A glycine sits in a short loop between two helices of the target, a phage tail assembly protein from Azospirillum. With no side chain, it leaves its backbone open to hydrogen bonding. The binder is an antibody Fv, numbered sequentially along each chain. All structures and binding effects here come from computation, and none is measured in a laboratory.

Target sequence: MDNETQTQPDELVIELRKPVELTGKVYPELRLREPTCGEVAAAQKAGGGMVADIILVSLVSGVPKPAVEKIGYRDAKQAVDYLAGFM

Starting design: VH: EVQLVESGGGLVQPGGSLRLSCAASGFSIRGRIMHWVRQAPGKGLEWVASIRAFFGSISYADSVKGRFTISADTSKNTAYLQMNSLRAEDTAVYYCAREPKPRYDPEKNRYYRTIAYWGQGTLVTVSS VL: DIQMTQSPSSLSASVGDRVTITCRASQSFDDYVAWYQQKPGKAPKLLIYSDSNRQSGVPSRFSGSRSGTDFTLTISSLQPEDFATYYCQQYDFYIVTFGQGTKVEIK

That glycine is target Gly49, and CDR-H2 lies against it. CDR-H3 reaches the target's N-terminal stretch and last helix, while the light chain meets the region around target Lys77. Each design is compared with the reference, the best so far, beginning with the starting design.

## Design 1: heavy-chain 100 and 101

With heavy-chain Pro100→Thr and Lys101→Arg, predicted affinity decreases. Both original CDR-H3 residues only graze the target. Thr100 now rests against target Asp2, and Arg101 hydrogen-bonds to the backbone of target Met87. However, heavy-chain Arg32 loses its bonds to the backbone of target Ala84 and Met87, which may offset the gains. Neither mutation is kept.

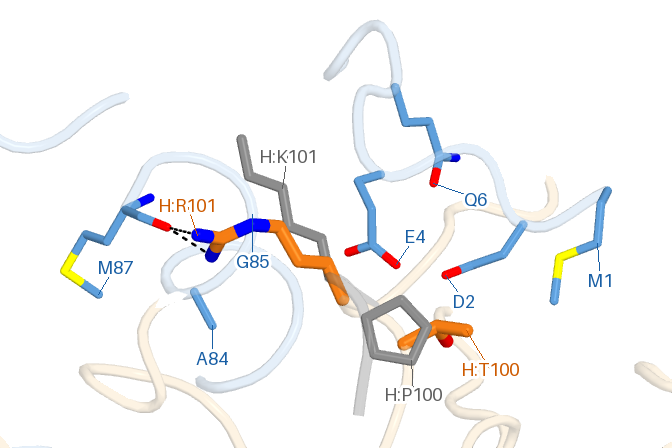
Heavy-chain Pro100→Thr and Lys101→Arg near target Asp2, Glu4 and Met87, with old side chains gray, new ones orange and target residues blue. Dashes in these pictures mark polar contacts in a single prediction; the discussion ignores those that don't recur across predictions.

## Design 2: heavy-chain 54 and 103

Heavy-chain Phe54→Leu and Arg103→Ile leave predicted affinity about the same. In CDR-H2, leucine packs against target Gln44 as phenylalanine does. In CDR-H3, isoleucine settles on target Asn3, which arginine only brushes. Little is lost or gained, and the reference stands.

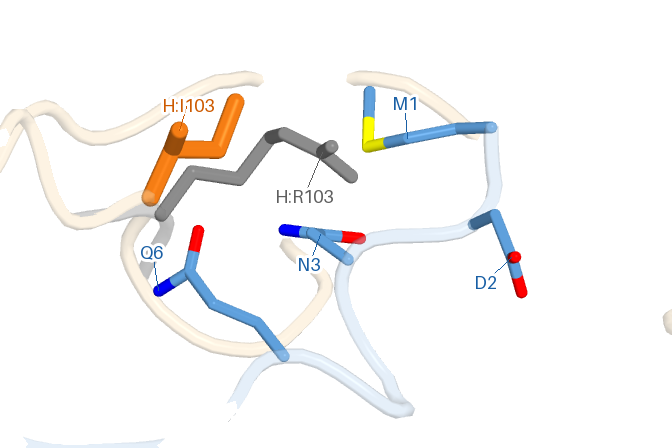
Heavy-chain Arg103→Ile near target Asp2, Asn3 and Gln6.

## Design 3: heavy-chain 56

Heavy-chain Gly56→Asp comes out ahead in the prediction. The backbone hydrogen bond to target Gly49 persists, and the new side chain finds no partner. Its neighbors do: heavy-chain Phe54 gains contact with target Val40, and Phe55 with target Leu56. Aspartate is less flexible than glycine and may steady CDR-H2 against these hydrophobic residues. This design becomes the reference.

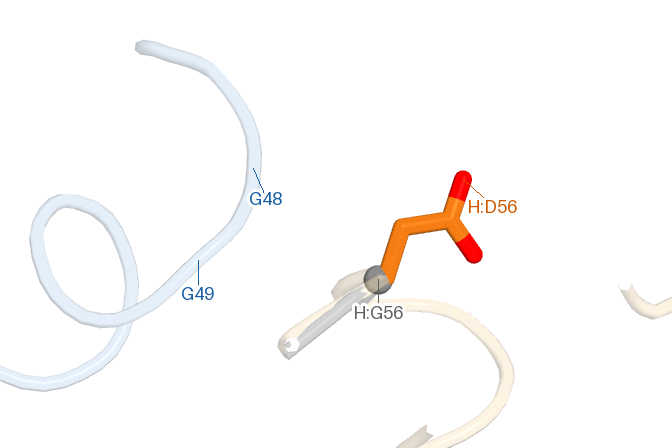
Heavy-chain Gly56→Asp beside target Gly48 and Gly49.

## Design 4: heavy-chain 100

Predicted affinity decreases with heavy-chain Pro100→Thr alone. Proline scarcely reaches target Glu4, and threonine makes no lasting contact. As in design 1, heavy-chain Arg32 loses its bond to target Ala84. Proline's ring restricts the backbone, so its value probably lies in shaping CDR-H3. It stays.

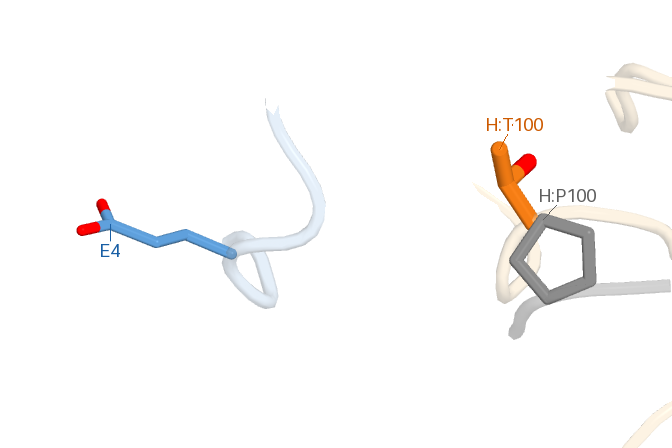
Heavy-chain Pro100→Thr near target Glu4.

## Design 5: heavy-chain 57 and 104

Heavy-chain Ser57→Gly with Tyr104→Pro falls far behind in the prediction. Serine packs against target Gly49 and hydrogen-bonds to its backbone, whereas glycine hardly makes contact. In CDR-H3, Tyr104 lies on target Pro9 and forms a backbone hydrogen bond to target Gln6. Proline, which lacks a backbone NH, keeps neither interaction. Either loss could matter, and both mutations are dropped.

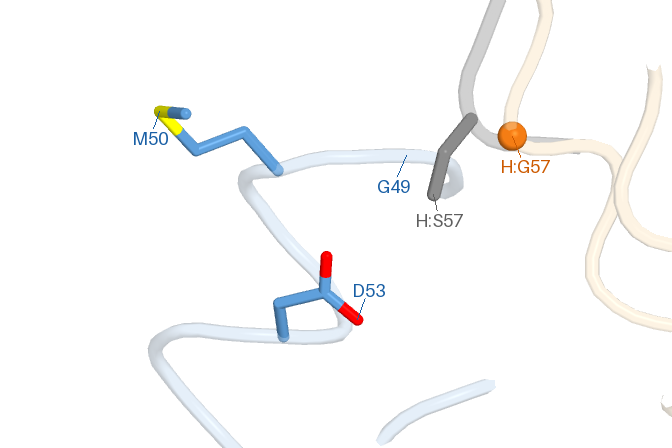
Heavy-chain Ser57→Gly near target Gly49, Met50 and Asp53.

## Design 6: heavy-chain 116

Heavy-chain Ala116→Leu has no appreciable effect on predicted affinity. Neither side chain at this CDR-H3 position stays in contact with the target, so the extra bulk has no target surface to cover. Alanine remains.

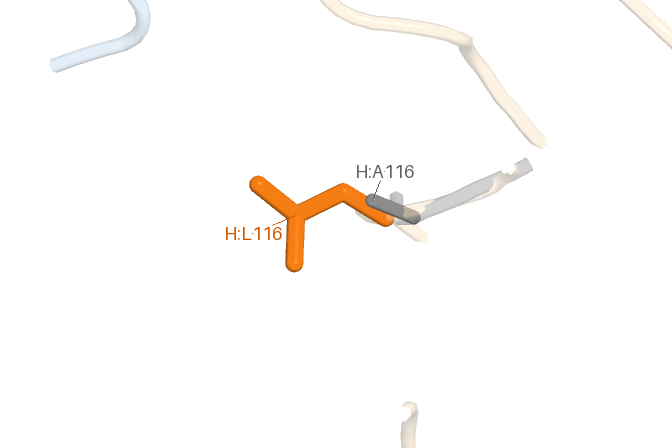
Heavy-chain Ala116→Leu, with no target residue close enough to show.

## Design 7: light-chain 91

After light-chain Tyr91→Ser, the design is about level in the prediction. The CDR-L3 tyrosine merely skims target Lys77, and serine falls short of it. The ring apparently contributes little, and the reference is unchanged.

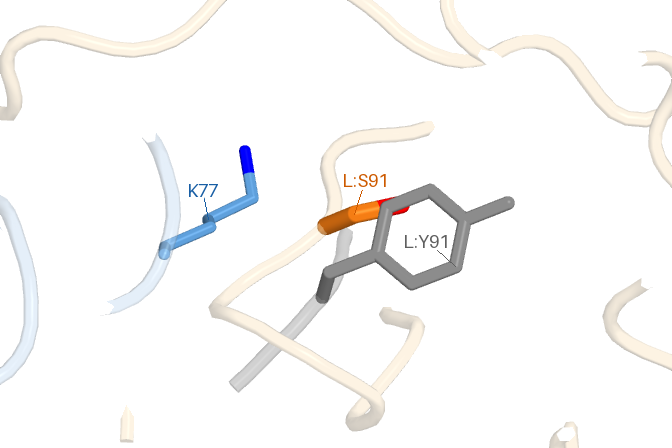
Light-chain Tyr91→Ser near target Lys77.

## Design 8: light-chain 30

Predicted affinity holds steady with light-chain Asp30→Gln. The CDR-L1 aspartate forms salt bridges with target Arg17 and Arg74, while neutral glutamine only grazes Arg74. Salt bridges exposed to water often give little net benefit, which may be the case here. The mutation is not kept.

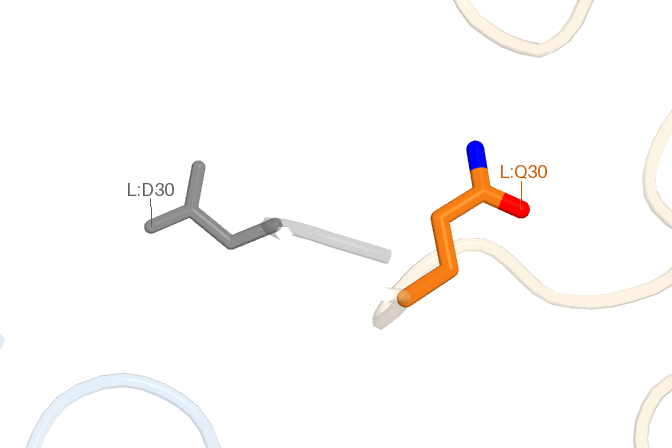
Light-chain Asp30→Gln, with the old binder laid onto the new pose and no target residue close enough to show.

## Design 9: heavy-chain 32 and 55

Heavy-chain Arg32→Gln and Phe55→Asn bring a large decrease in predicted affinity. In CDR-H1, arginine pairs with target Glu4 and bonds to the backbone of target Ala84, and glutamine does neither. Phe55 nestles among target Val40, Gln44, Ala52, Leu56 and Met87, with a backbone bond to target Gly49. Small, polar asparagine only brushes this largely hydrophobic pocket. The blame cannot be divided between the mutations, and both are discarded.

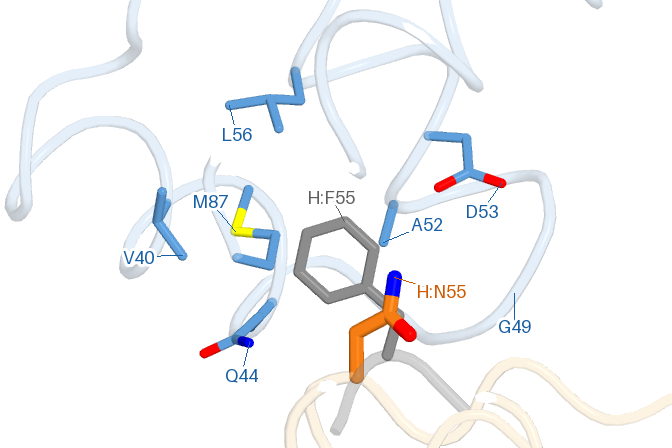
Heavy-chain Phe55→Asn among target Val40, Gln44, Ala52, Leu56 and Met87.

## Design 10: heavy-chain 55 and 104

Combining heavy-chain Phe55→Asn with Tyr104→Asn puts the design behind in the prediction. This time Asn55 keeps the backbone bond to target Gly49 and adds a hydrogen bond to target Asp53, but the ring's packing is gone. Asn104 gives up the contact with target Pro9 and the bond to target Gln6. A new polar bond seems insufficient to cover these losses, and the reference stands.

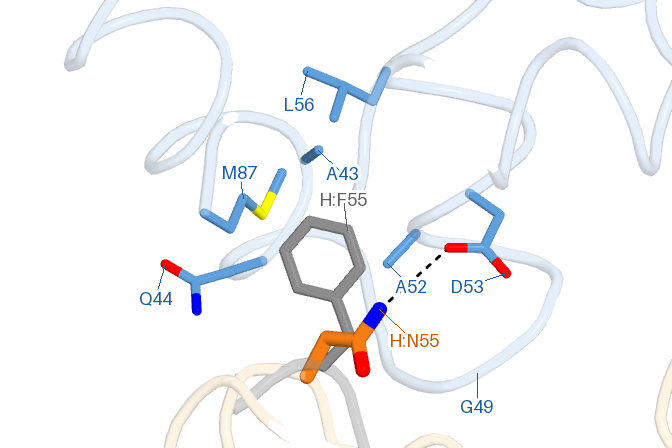
Heavy-chain Phe55→Asn near target Gly49, Asp53 and Leu56.

## Design 11: heavy-chain 55

Heavy-chain Phe55→Ile decreases predicted affinity. Isoleucine is hydrophobic, yet it packs only against target Gln44 and loses the backbone bond to target Gly49. This single mutation suggests that the pocket needs the reach and flat shape of a ring as well as nonpolar character. Phenylalanine stays.

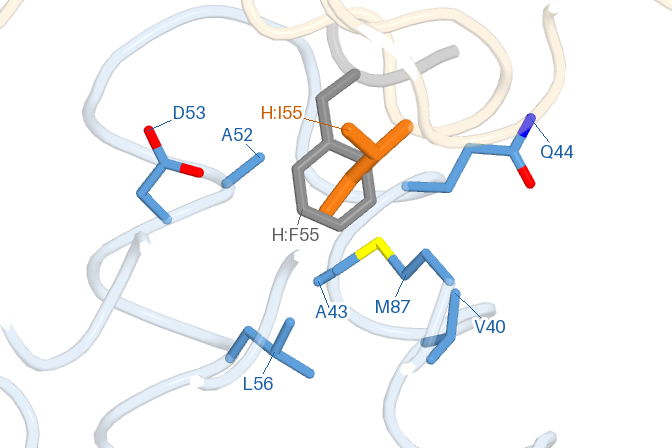
Heavy-chain Phe55→Ile among target Val40, Gln44, Ala52 and Leu56.

## Design 12: heavy-chain 30 and 98

Heavy-chain Arg30→Gln and Arg98→Met come out roughly even in the prediction. In CDR-H1, either residue at position 30 just reaches target Met87. In CDR-H3, methionine gives up arginine's salt bridges with target Asp2 and Glu4. Elsewhere, heavy-chain Arg32 and Phe55 lose their bonds to target Ala84 and Gly49, respectively. The contacts do not explain why this costs so little. Neither mutation is carried forward.

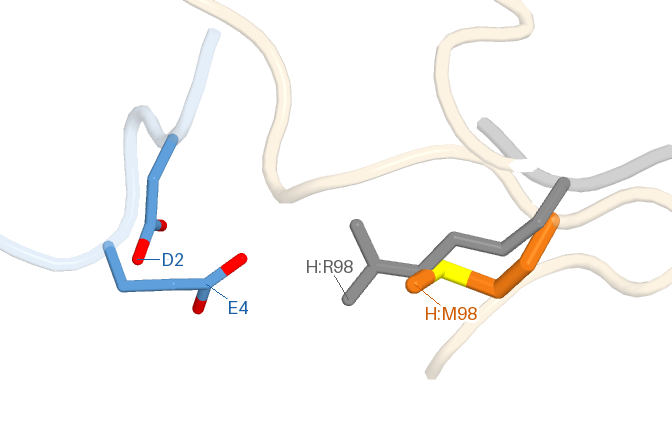
Heavy-chain Arg98→Met near target Asp2 and Glu4.

## Design 13: heavy-chain 54 and 57

With heavy-chain Phe54→Leu and Ser57→Gln, predicted affinity increases greatly. Leu54 retains a backbone bond to target Gln44, and its packing shifts from target Val40 and Gln44 to Met87. Gln57 preserves serine's contacts with target Gly49, and its longer side chain also hydrogen-bonds to target Asp53. The level result with Leu54 in design 2 points toward glutamine, though the mutations may cooperate. Both enter the new reference.

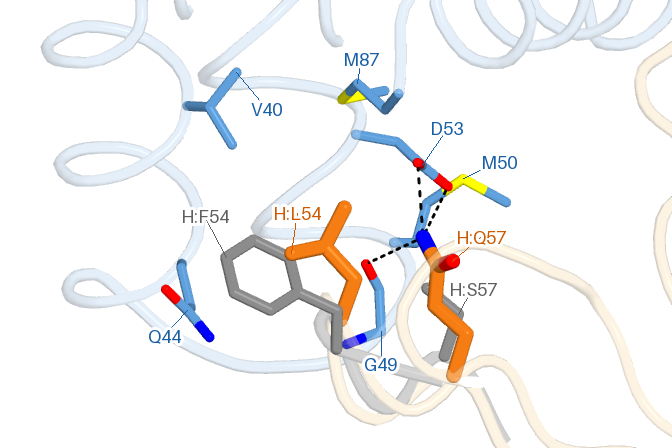
Heavy-chain Phe54→Leu and Ser57→Gln near target Gln44, Gly49, Asp53 and Met87.

## Design 14: heavy-chain 57

Heavy-chain Gln57→Ala comes out behind in the prediction. Alanine's methyl group cannot hydrogen-bond to target Gly49 or Asp53, and heavy-chain Phe55 loses contact with target Met87. As the only mutation, it supports a contribution from the glutamine side chain, which is retained.

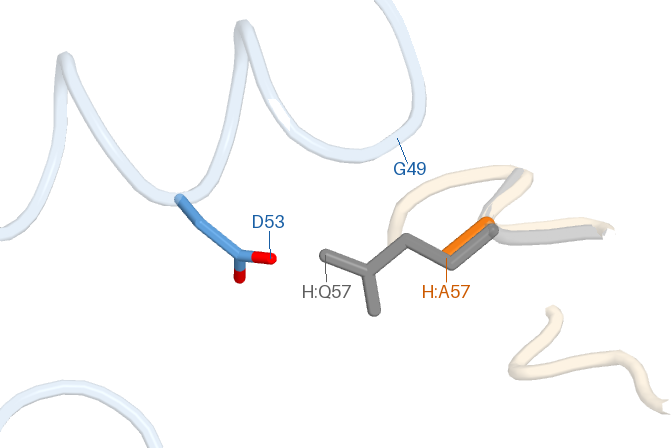
Heavy-chain Gln57→Ala near target Gly49 and Asp53.

## Design 15: heavy-chain 57 and light-chain 55

Predicted affinity decreases sharply with heavy-chain Gln57→Gly and light-chain Gln55→Ala. Glycine forfeits the bonds to target Gly49 and Asp53. In CDR-L2, alanine loses glutamine's hydrogen bond and packing with target Asp2. The drop exceeds that of design 14, perhaps through glycine's flexibility, the light-chain loss or both. Neither mutation is kept.

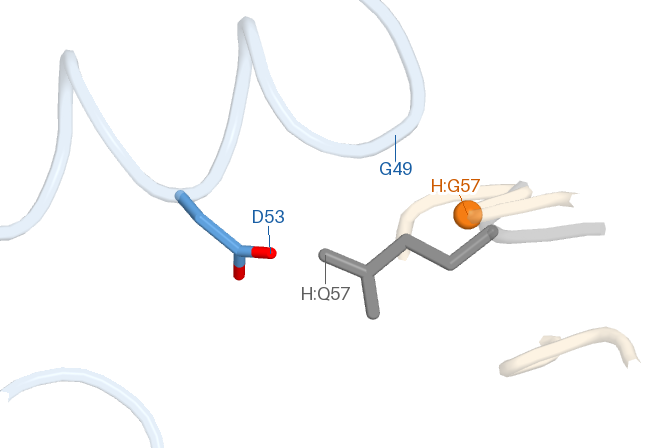
Heavy-chain Gln57→Gly near target Gly49 and Asp53.

## What this target wants

Design 13 is the best overall, far ahead of the start in predicted affinity, with a confidently modelled interface. It carries heavy-chain Phe54→Leu, Gly56→Asp and Ser57→Gln, all in CDR-H2.

Final design: VH: EVQLVESGGGLVQPGGSLRLSCAASGFSIRGRIMHWVRQAPGKGLEWVASIRALFDQISYADSVKGRFTISADTSKNTAYLQMNSLRAEDTAVYYCAREPKPRYDPEKNRYYRTIAYWGQGTLVTVSS VL: DIQMTQSPSSLSASVGDRVTITCRASQSFDDYVAWYQQKPGKAPKLLIYSDSNRQSGVPSRFSGSRSGTDFTLTISSLQPEDFATYYCQQYDFYIVTFGQGTKVEIK

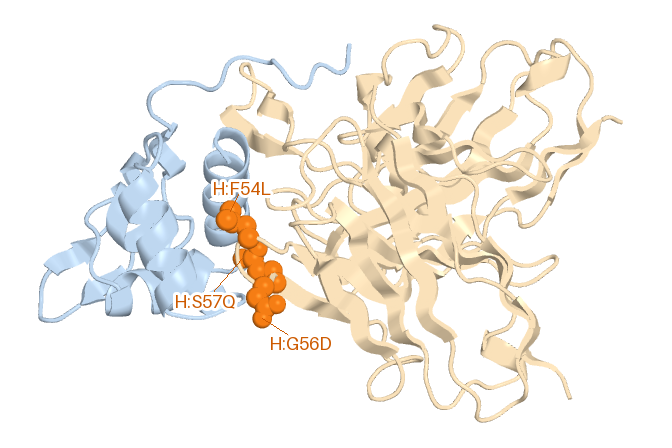
The final complex, with the target pale blue, the binder pale orange and side chains that differ from the start as orange spheres.

The predictions favor a CDR-H2 fitted closely around target Gly49. On the heavy chain, that means phenylalanine at 55 to fill the pocket by target Val40 and Leu56, aspartate over glycine at 56, and a long polar side chain at 57 to span target Gly49 and Asp53. Leucine suits position 54. They also favor keeping heavy-chain Pro100 and, less certainly, Tyr104 and Arg32, which change only alongside other mutations.

Heavy-chain Pro102 and Tyr111 and light-chain Phe93 pack along the target's last helix, and light-chain Tyr94 bonds to target Asp53, though no design tests them. The salt bridges of light-chain Asp30 and heavy-chain Arg98 appear dispensable. The changes to avoid, by these predictions, are a smaller side chain at heavy-chain 55, alanine or glycine at 57, and threonine in place of Pro100.